# Side-chain swaps in an antibody against a Lactococcus FeS cluster biogenesis protein

The target is an FeS cluster biogenesis domain-containing protein from Lactococcus, and the sequence used may represent a single domain of it.

Target sequence: MKITFDDKILAKVADFSDADLVLDFDNTIGENGRPVEGCSIGTNYRLIAINKGTVPESFDTVIDSNFAPLHFKKYGQMFLTKDMTLSEDSVRRVQLKESGEVIDSNVQILDYRQV

The site centered on a strand near the target's C-terminus (Gln108 to Asp111), the tail following it (Tyr112 to Val115) and a neighboring helix bearing Lys12, Asp15 and Phe16. The binder was an antibody Fv, with VH and VL each numbered sequentially along the chain.

Starting design: VH: QVQLVQSGAEVKKPGSSVKVSCKASGGTLSDKVISWVRQAPGQGLEWMGWILIEFNVKNYAQKFQGRVIITADESSNTAYMELNSLKSEDTAVYYCAKLPDAFRYDDDDDDDDDEEIWGQGTMVTVSS VL: DIVLTQTPLSLPVSLGDQASISCRSSQSLLRSNGNNYLHWYLQKPGQSPKLLIYKASNRYSGVPDRFSGSGSGTDFTLKISRVEAEDLGVYFCSQNYGPQTYTFGAGTKLELK

In silico complex, binder last:
Amino acid sequence: MKITFDDKILAKVADFSDADLVLDFDNTIGENGRPVEGCSIGTNYRLIAINKGTVPESFDTVIDSNFAPLHFKKYGQMFLTKDMTLSEDSVRRVQLKESGEVIDSNVQILDYRQV
Amino acid sequence: QVQLVQSGAEVKKPGSSVKVSCKASGGTLSDKVISWVRQAPGQGLEWMGWILIEFNVKNYAQKFQGRVIITADESSNTAYMELNSLKSEDTAVYYCAKLPDAFRYDDDDDDDDDEEIWGQGTMVTVSS
Amino acid sequence: DIVLTQTPLSLPVSLGDQASISCRSSQSLLRSNGNNYLHWYLQKPGQSPKLLIYKASNRYSGVPDRFSGSGSGTDFTLKISRVEAEDLGVYFCSQNYGPQTYTFGAGTKLELK
Repeated sequence: MKITFDDKILAKVADFSDADLVLDFDNTIGENGRPVEGCSIGTNYRLIAINKGTVPESFDTVIDSNFAPLHFKKYGQMFLTKDMTLSEDSVRRVQLKESGEVIDSNVQILDYRQV
Repeated sequence: QVQLVQSGAEVKKPGSSVKVSCKASGGTLSDKVISWVRQAPGQGLEWMGWILIEFNVKNYAQKFQGRVIITADESSNTAYMELNSLKSEDTAVYYCAKLPDAFRYDDDDDDDDDEEIWGQGTMVTVSS
Repeated sequence: DIVLTQTPLSLPVSLGDQASISCRSSQSLLRSNGNNYLHWYLQKPGQSPKLLIYKASNRYSGVPDRFSGSGSGTDFTLKISRVEAEDLGVYFCSQNYGPQTYTFGAGTKLELK
């Protein structure tokens, strides 16, 4: 299982070289933190930078990438497969895709590093 | 729609501690970065620290390291700031706030996730 | 620590004047994502601060278009094209470039002559 960052994403996250990266799956968060209703698969993945060595134990799986290892909850694998791409679309939204199919059209990138 | 409501004013003696509460309503606290900011009378704003409950991460300003404890209780949707070893210089209004998207790196100039919210402030007076 | 220096500390104006407030940072606030992590707030007496401008140049929701922010790196400016009575108060710049800290400028008091 691997996620390939395109050149735009690599440039965007270049500051995170001194961080651990987490890919977090949250099936209850929609716009403004409100639950997504119905049988929708409109779940949002978040790419999160935190201090090295501070990854919570619940992130027990690692996904390879062309930037850094991504810590992940094995439970959140419902739509993740073998080879994925993280890319920026023409309106500058961050998308997670597999074989051209969009898994998440609005991936957030968050910097939660500590002093 | 989210509101932050803080506990009432307090008068404290030097050497004691204060714990200010910040309750969120109209939304959840756990997915937000909540900062504490103080303002002494007639002076500027001073950031004290932040908490993100979801990842159990905290940052404290260097000036307050060792004296400030920021916590939260997810079940009551409430954040807390405790300041120990109070001095007269700690007399200030203490605010909790969700500050603008300081942590977003994706390019989103008009994202509704950039809500900015301040509590009403809590006056803490330290006098002998 | 990143130090923000505001000038002037006091700015007397007449209503209808243009006002300009400067904020200089001790280091660049421009990150690899292309954003400057510099924000502007207005605080009126007895009130909490209110966000005006985020990421150097973006007006927050509900902020009139007479407010504009500019600058990049270390030098930033807030302008008010025509000062109204409701604009009087203390203006702060703030930064959160480093993931670890926020800091504020000392403030600029916008007041009537």

Every structure and binding outcome here was computed, not measured. Each variant was made from the running best, initially the starting design, and compared with it.

## VL Q100W

The Q100W swap in CDR-L3 was predicted to weaken binding. VL Gln100 had rested against Val115, the target's terminal residue, whereas the tryptophan variant could not be placed reliably on the target. A rigid indole may be too bulky here, though without a dependable model that remains an inference.

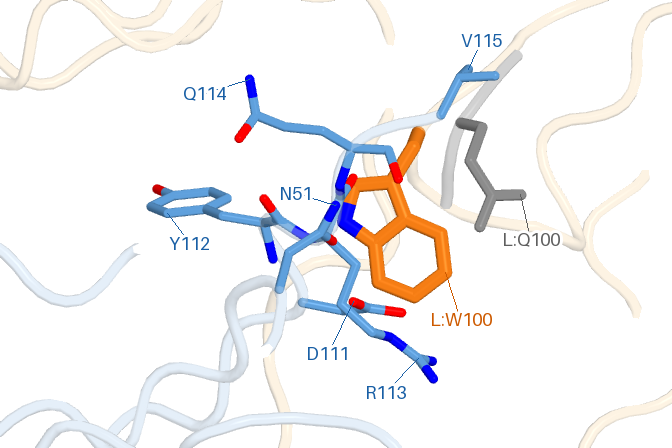
VL Q100W overlaid on the earlier design's pose near target Asn51 and Asp111 to Val115, with the old side chain gray, the new one orange and target residues blue. In every panel, a dashed line is a polar contact in that particular model; the text goes by what most predictions agree on, which may be fewer bonds.

## VL P99L

Next door, P99L left predicted binding essentially unchanged. VL Pro99 had only grazed target Asp111 and Arg113. Leucine also reached Gln114 and Val115, but just as lightly, suggesting that this largely polar stretch offered it little to bury itself against.

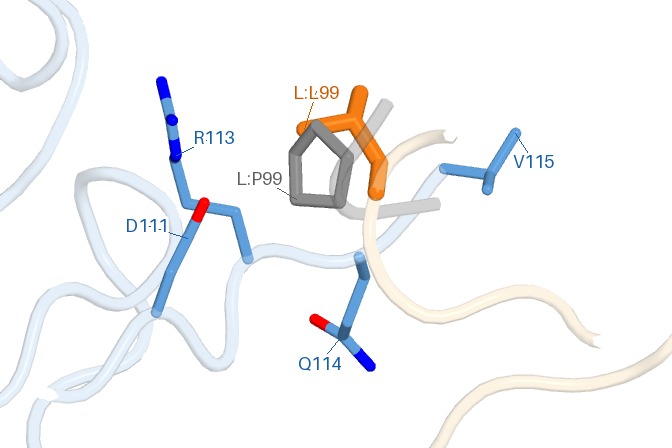
VL P99L beside target Asp111, Arg113, Gln114 and Val115.

## VL R31K

The R31K variant, in CDR-L1, came out about level in the prediction. VL Arg31 had formed salt bridges with target Asp15 and Asp111 while lying near the like-charged Arg113. Lysine kept the Asp111 bridge and the proximity to Arg113 but lost Asp15. Pairing with both aspartates was apparently unnecessary.

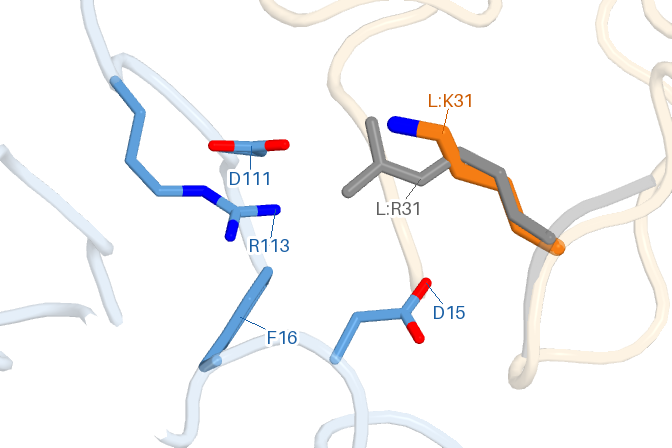
VL R31K with target Asp15, Phe16, Asp111 and Arg113.

## VL T101N

Predicted binding hardly moved with T101N. VL Thr101 in CDR-L3 had brushed target Val115, and asparagine made no lasting contact. VH Asn59 also lost its hydrogen bond to the backbone of target Arg113, but neither interaction seemed to carry much weight.

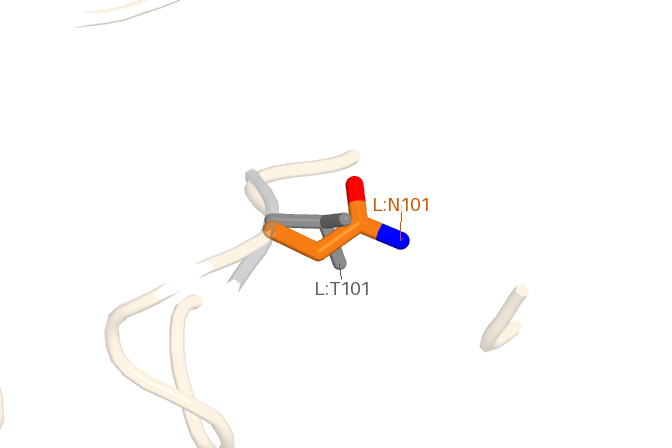
VL T101N, with the old binder overlaid on the new pose and no target residue near enough to draw.

## VL Q100E

A second swap at VL Gln100, Q100E, was predicted to impair binding. The glutamine had lain against target Val115, and with glutamate no trustworthy complex emerged. Glutamate has nearly the same shape but trades a hydrogen-bond donor for a negative charge, which might be unwelcome near the chain's terminal carboxylate. Taken with the tryptophan result, this suggested that both size and polar chemistry mattered.

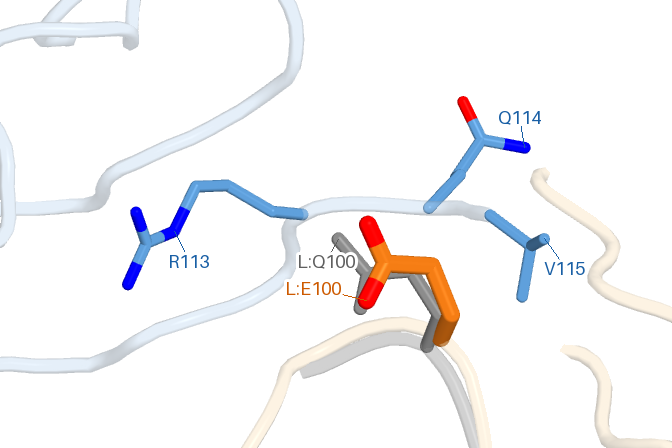
VL Q100E overlaid on the earlier design's pose beside target Arg113, Gln114 and Val115.

## VH R104K

In CDR-H3, R104K came out behind in the prediction. VH Arg104 had lain across Gln108 and Leu110 of the target strand, while the lysine variant's placement was uncertain. Since the charge was preserved, arginine's reach or its flat guanidinium group may have been what counted.

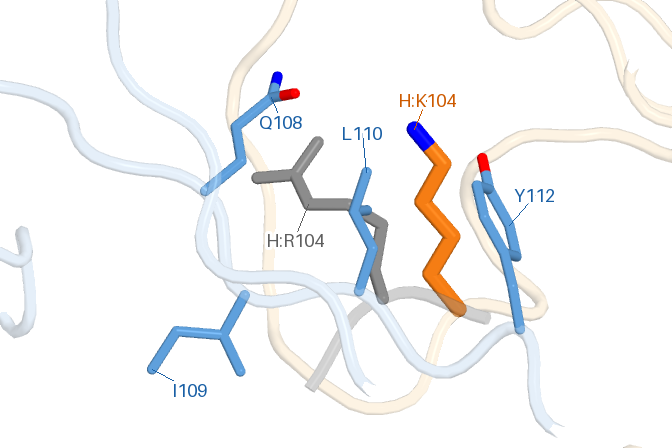
VH R104K with target Gln108, Ile109, Leu110 and Tyr112.

## VL P99K

The P99K swap made no appreciable difference to predicted binding. Lysine exchanged the light contacts of VL Pro99 with target Asp111 and Arg113 for packing against Val115. Meanwhile, VH Val33 left target Tyr112, and VH Asn59 lost its hydrogen bonds to the backbone of Arg113 and Val115. Gains and losses may have canceled, or all may have been minor.

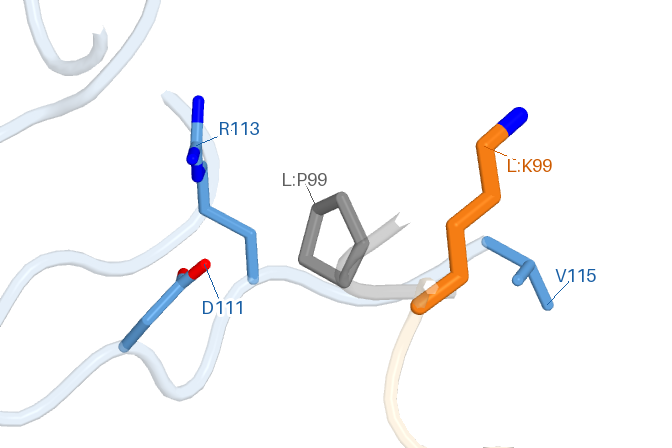
VL P99K near target Asp111, Arg113 and Val115.

## VH R104Q

Like lysine, glutamine in the R104Q variant was predicted to weaken binding. No reliable complex showed what replaced the contacts of VH Arg104 with target Gln108 and Leu110. Neither a charged amine nor a neutral amide had matched arginine, again pointing to its particular length and shape.

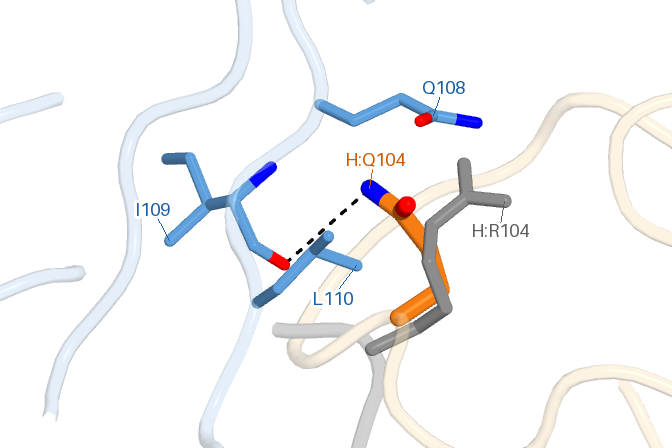
VH R104Q beside target Gln108, Ile109 and Leu110.

## VH F55T

The F55T variant, in CDR-H2, fell behind in the prediction. VH Phe55 had nestled among target Val22, Ile48, Pro56 and Phe59, a hydrophobic patch well suited to an aromatic ring. With threonine, the binding arrangement became uncertain. A short, partly polar side chain probably could not cover that surface.

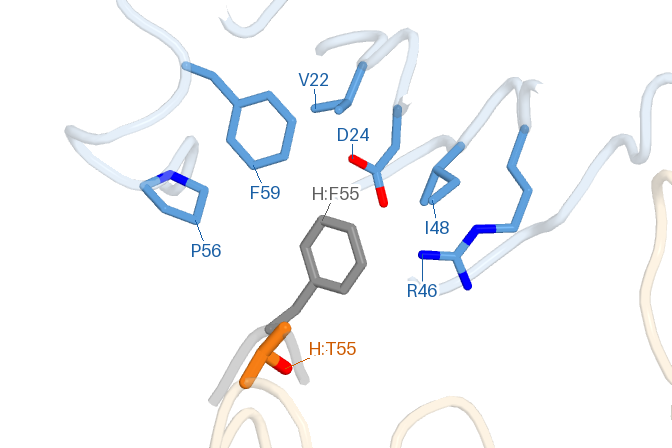
VH F55T overlaid on the earlier design's pose among target Val22, Asp24, Arg46, Ile48, Pro56 and Phe59.

## VH D106N

The D106N swap in CDR-H3 was predicted to strengthen binding greatly. VH Asp106 had hydrogen-bonded to the backbone of target Ile109, and asparagine bonded to the backbone of both Val107 and Ile109. A carboxylate normally only accepts hydrogen bonds, whereas an amide also donates, so it can pair with both the NH and carbonyl groups along a strand edge. Removing a charge from this very acidic loop may have helped too.

The neighbors adjusted. VH Arg104 gained a hydrogen bond to target Gln108, VH Tyr105 gained one to Asp111, and VH Asp108 settled against Arg92. VH Asp107 lost its salt bridge to Arg92, and VH Val33 lost contact with Tyr112. This variant became the running best.

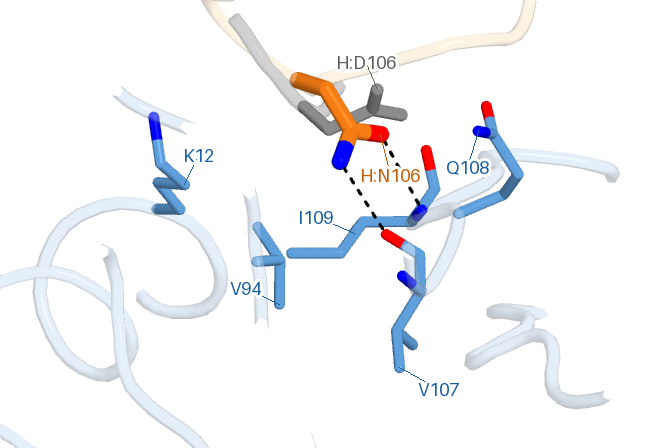
VH D106N with target Lys12, Val94, Val107, Gln108 and Ile109.

## VH D107W

The adjacent swap, D107W, came out far behind in the prediction. In the running best, VH Asp107 formed a salt bridge with target Lys12, despite the like-charged Glu88 nearby. Tryptophan gave this up and leaned on Arg92. VH Asp108 lost its own contact with Arg92, and VL Gln100 lost a hydrogen bond to target Asp111. The ring seemed a poor trade for an ion pair, and its bulk may have disturbed the loop.

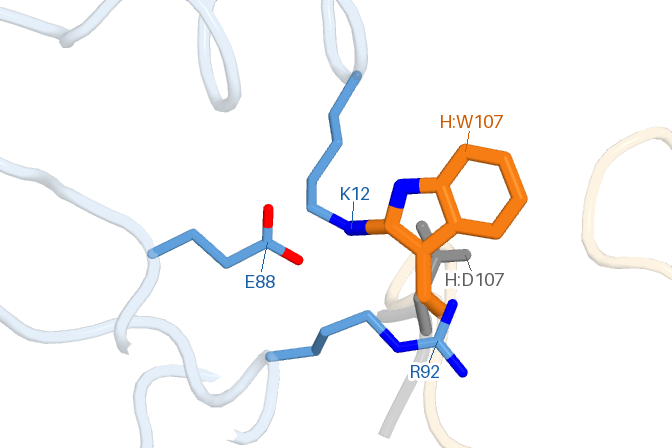
VH D107W among target Lys12, Glu88 and Arg92.

## VH F55V

The F55V swap was predicted to impair binding severely. VH Phe55 now touched target Asp24, Ile48, Pro56, Phe59 and Tyr112, and the valine variant yielded no dependable complex. Valine resembles threonine in shape but is wholly nonpolar, so the two results together suggested that this patch needed a large side chain as well as a hydrophobic one.

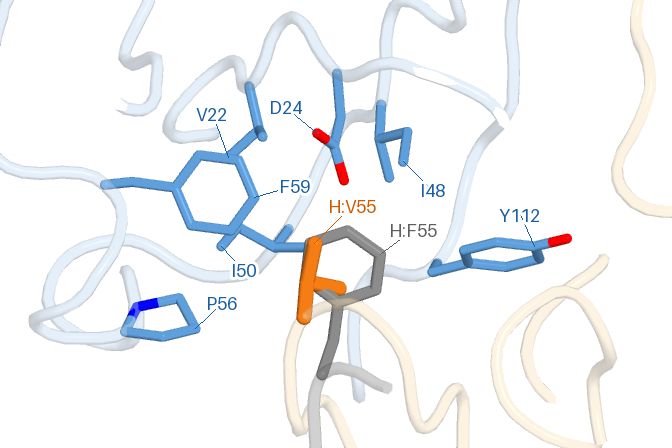
VH F55V with target Val22, Asp24, Ile48, Ile50, Pro56, Phe59 and Tyr112.

## VL N35K

In CDR-L1, N35K was predicted to improve binding. Neither asparagine nor lysine at VL position 35 made a persistent contact with the target, so the contacts did not explain the result. A longer-range effect of the added charge was possible but unproven. The swap joined VH D106N in the running best.

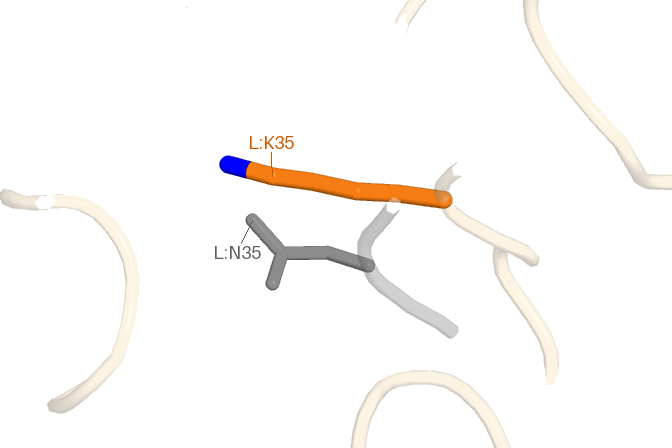
VL N35K, with no target residue near enough to draw.

## VH L52G

The L52G variant, in CDR-H2, came out ahead in the prediction. VH Leu52 had rested against target Tyr112, while glycine only skimmed Glu31, and the binder shifted on the target. VH Trp50 and Val57 came against target Glu31, and VH Phe55 left Ile48 and met Val36. VH Glu54 lost both its salt bridge with target Arg46 and its unfavorable proximity to Asp24.

Because glycine has no side chain, the gain was probably indirect: extra room or backbone flexibility may have let its neighbors settle against a different target loop. The swap was carried forward with VH D106N and VL N35K.

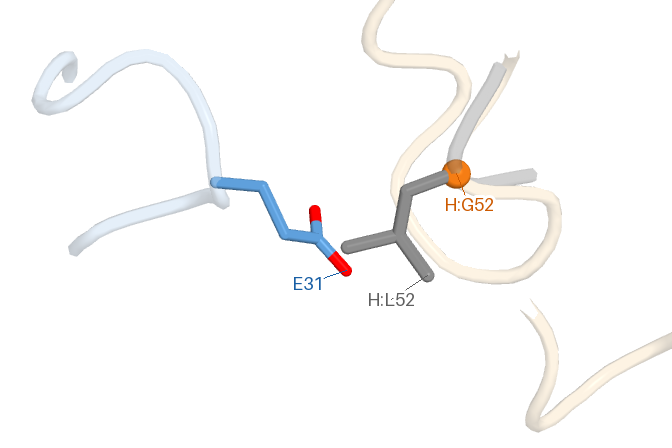
VH L52G near target Glu31, with the old binder overlaid on the new pose.

## VH R104N

With R104N, binding was predicted to weaken. Asparagine preserved both the hydrogen bond of VH Arg104 to target Gln108 and its contact with Leu110, so the direct contacts did not account for the decline. The changes lay around target Lys12, which gained a hydrogen bond from the backbone of VH Tyr105 but lost its salt bridge with VH Asp107 and its backbone pairing with VL Asn33. VH Asp107 also moved away from target Glu88. Arginine may have helped position the loop in a way that none of the replacements reproduced. The running best stood.

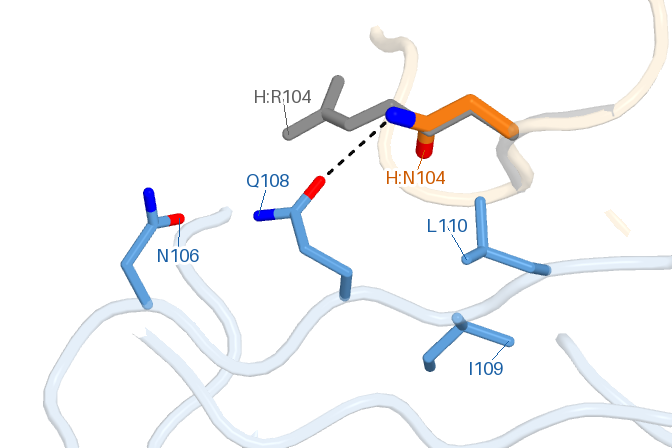
VH R104N with target Asn106, Gln108, Ile109 and Leu110.

## The resulting design

The best design overall combined VH L52G/D106N with VL N35K. It came out far ahead of the starting design in the prediction, with a confidently modeled interface.

Final design: VH: QVQLVQSGAEVKKPGSSVKVSCKASGGTLSDKVISWVRQAPGQGLEWMGWIGIEFNVKNYAQKFQGRVIITADESSNTAYMELNSLKSEDTAVYYCAKLPDAFRYNDDDDDDDDEEIWGQGTMVTVSS VL: DIVLTQTPLSLPVSLGDQASISCRSSQSLLRSNGKNYLHWYLQKPGQSPKLLIYKASNRYSGVPDRFSGSGSGTDFTLKISRVEAEDLGVYFCSQNYGPQTYTFGAGTKLELK

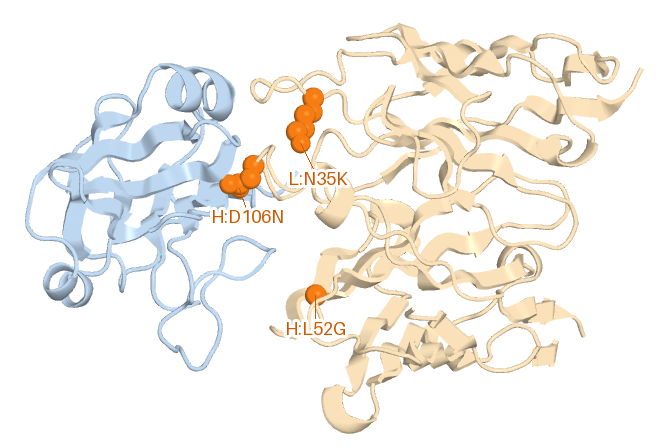
The whole final complex, with the target pale blue, the binder pale orange and the side chains that differ from the start as orange spheres.

## What this target wants from a binder

The predictions favored a CDR-H3 fitted closely to the target strand from Val107 to Asp111. VH Phe103 and Tyr105 paired backbone to backbone with target Asp111 and Ile109, and the tyrosine also reached the helix at Lys12, Asp15 and Phe16, although neither aromatic residue was varied. Around them, the preferred side chains were arginine at VH 104 across target Gln108 and Leu110, a neutral amide at VH 106 to bond with the strand's backbone, and aspartate at VH 107 opposite target Lys12.

In CDR-H2, the models favored glycine over leucine at VH 52, with neighboring residues covering target Glu31, and a large aromatic ring at VH 55, though that position was tested only before the binder shifted. In VL, they favored glutamine at 100 beside the target's tail and, for unclear reasons, lysine at 35. Either arginine or lysine served at VL 31 opposite target Asp111, while VL 99 and 101 tolerated the swaps tried.

The predictions argued against shortening VH Arg104 or Phe55, keeping a carboxylate at VH 106, putting a bulky ring at VH 107, and placing either a bulky ring or a negative charge at VL 100.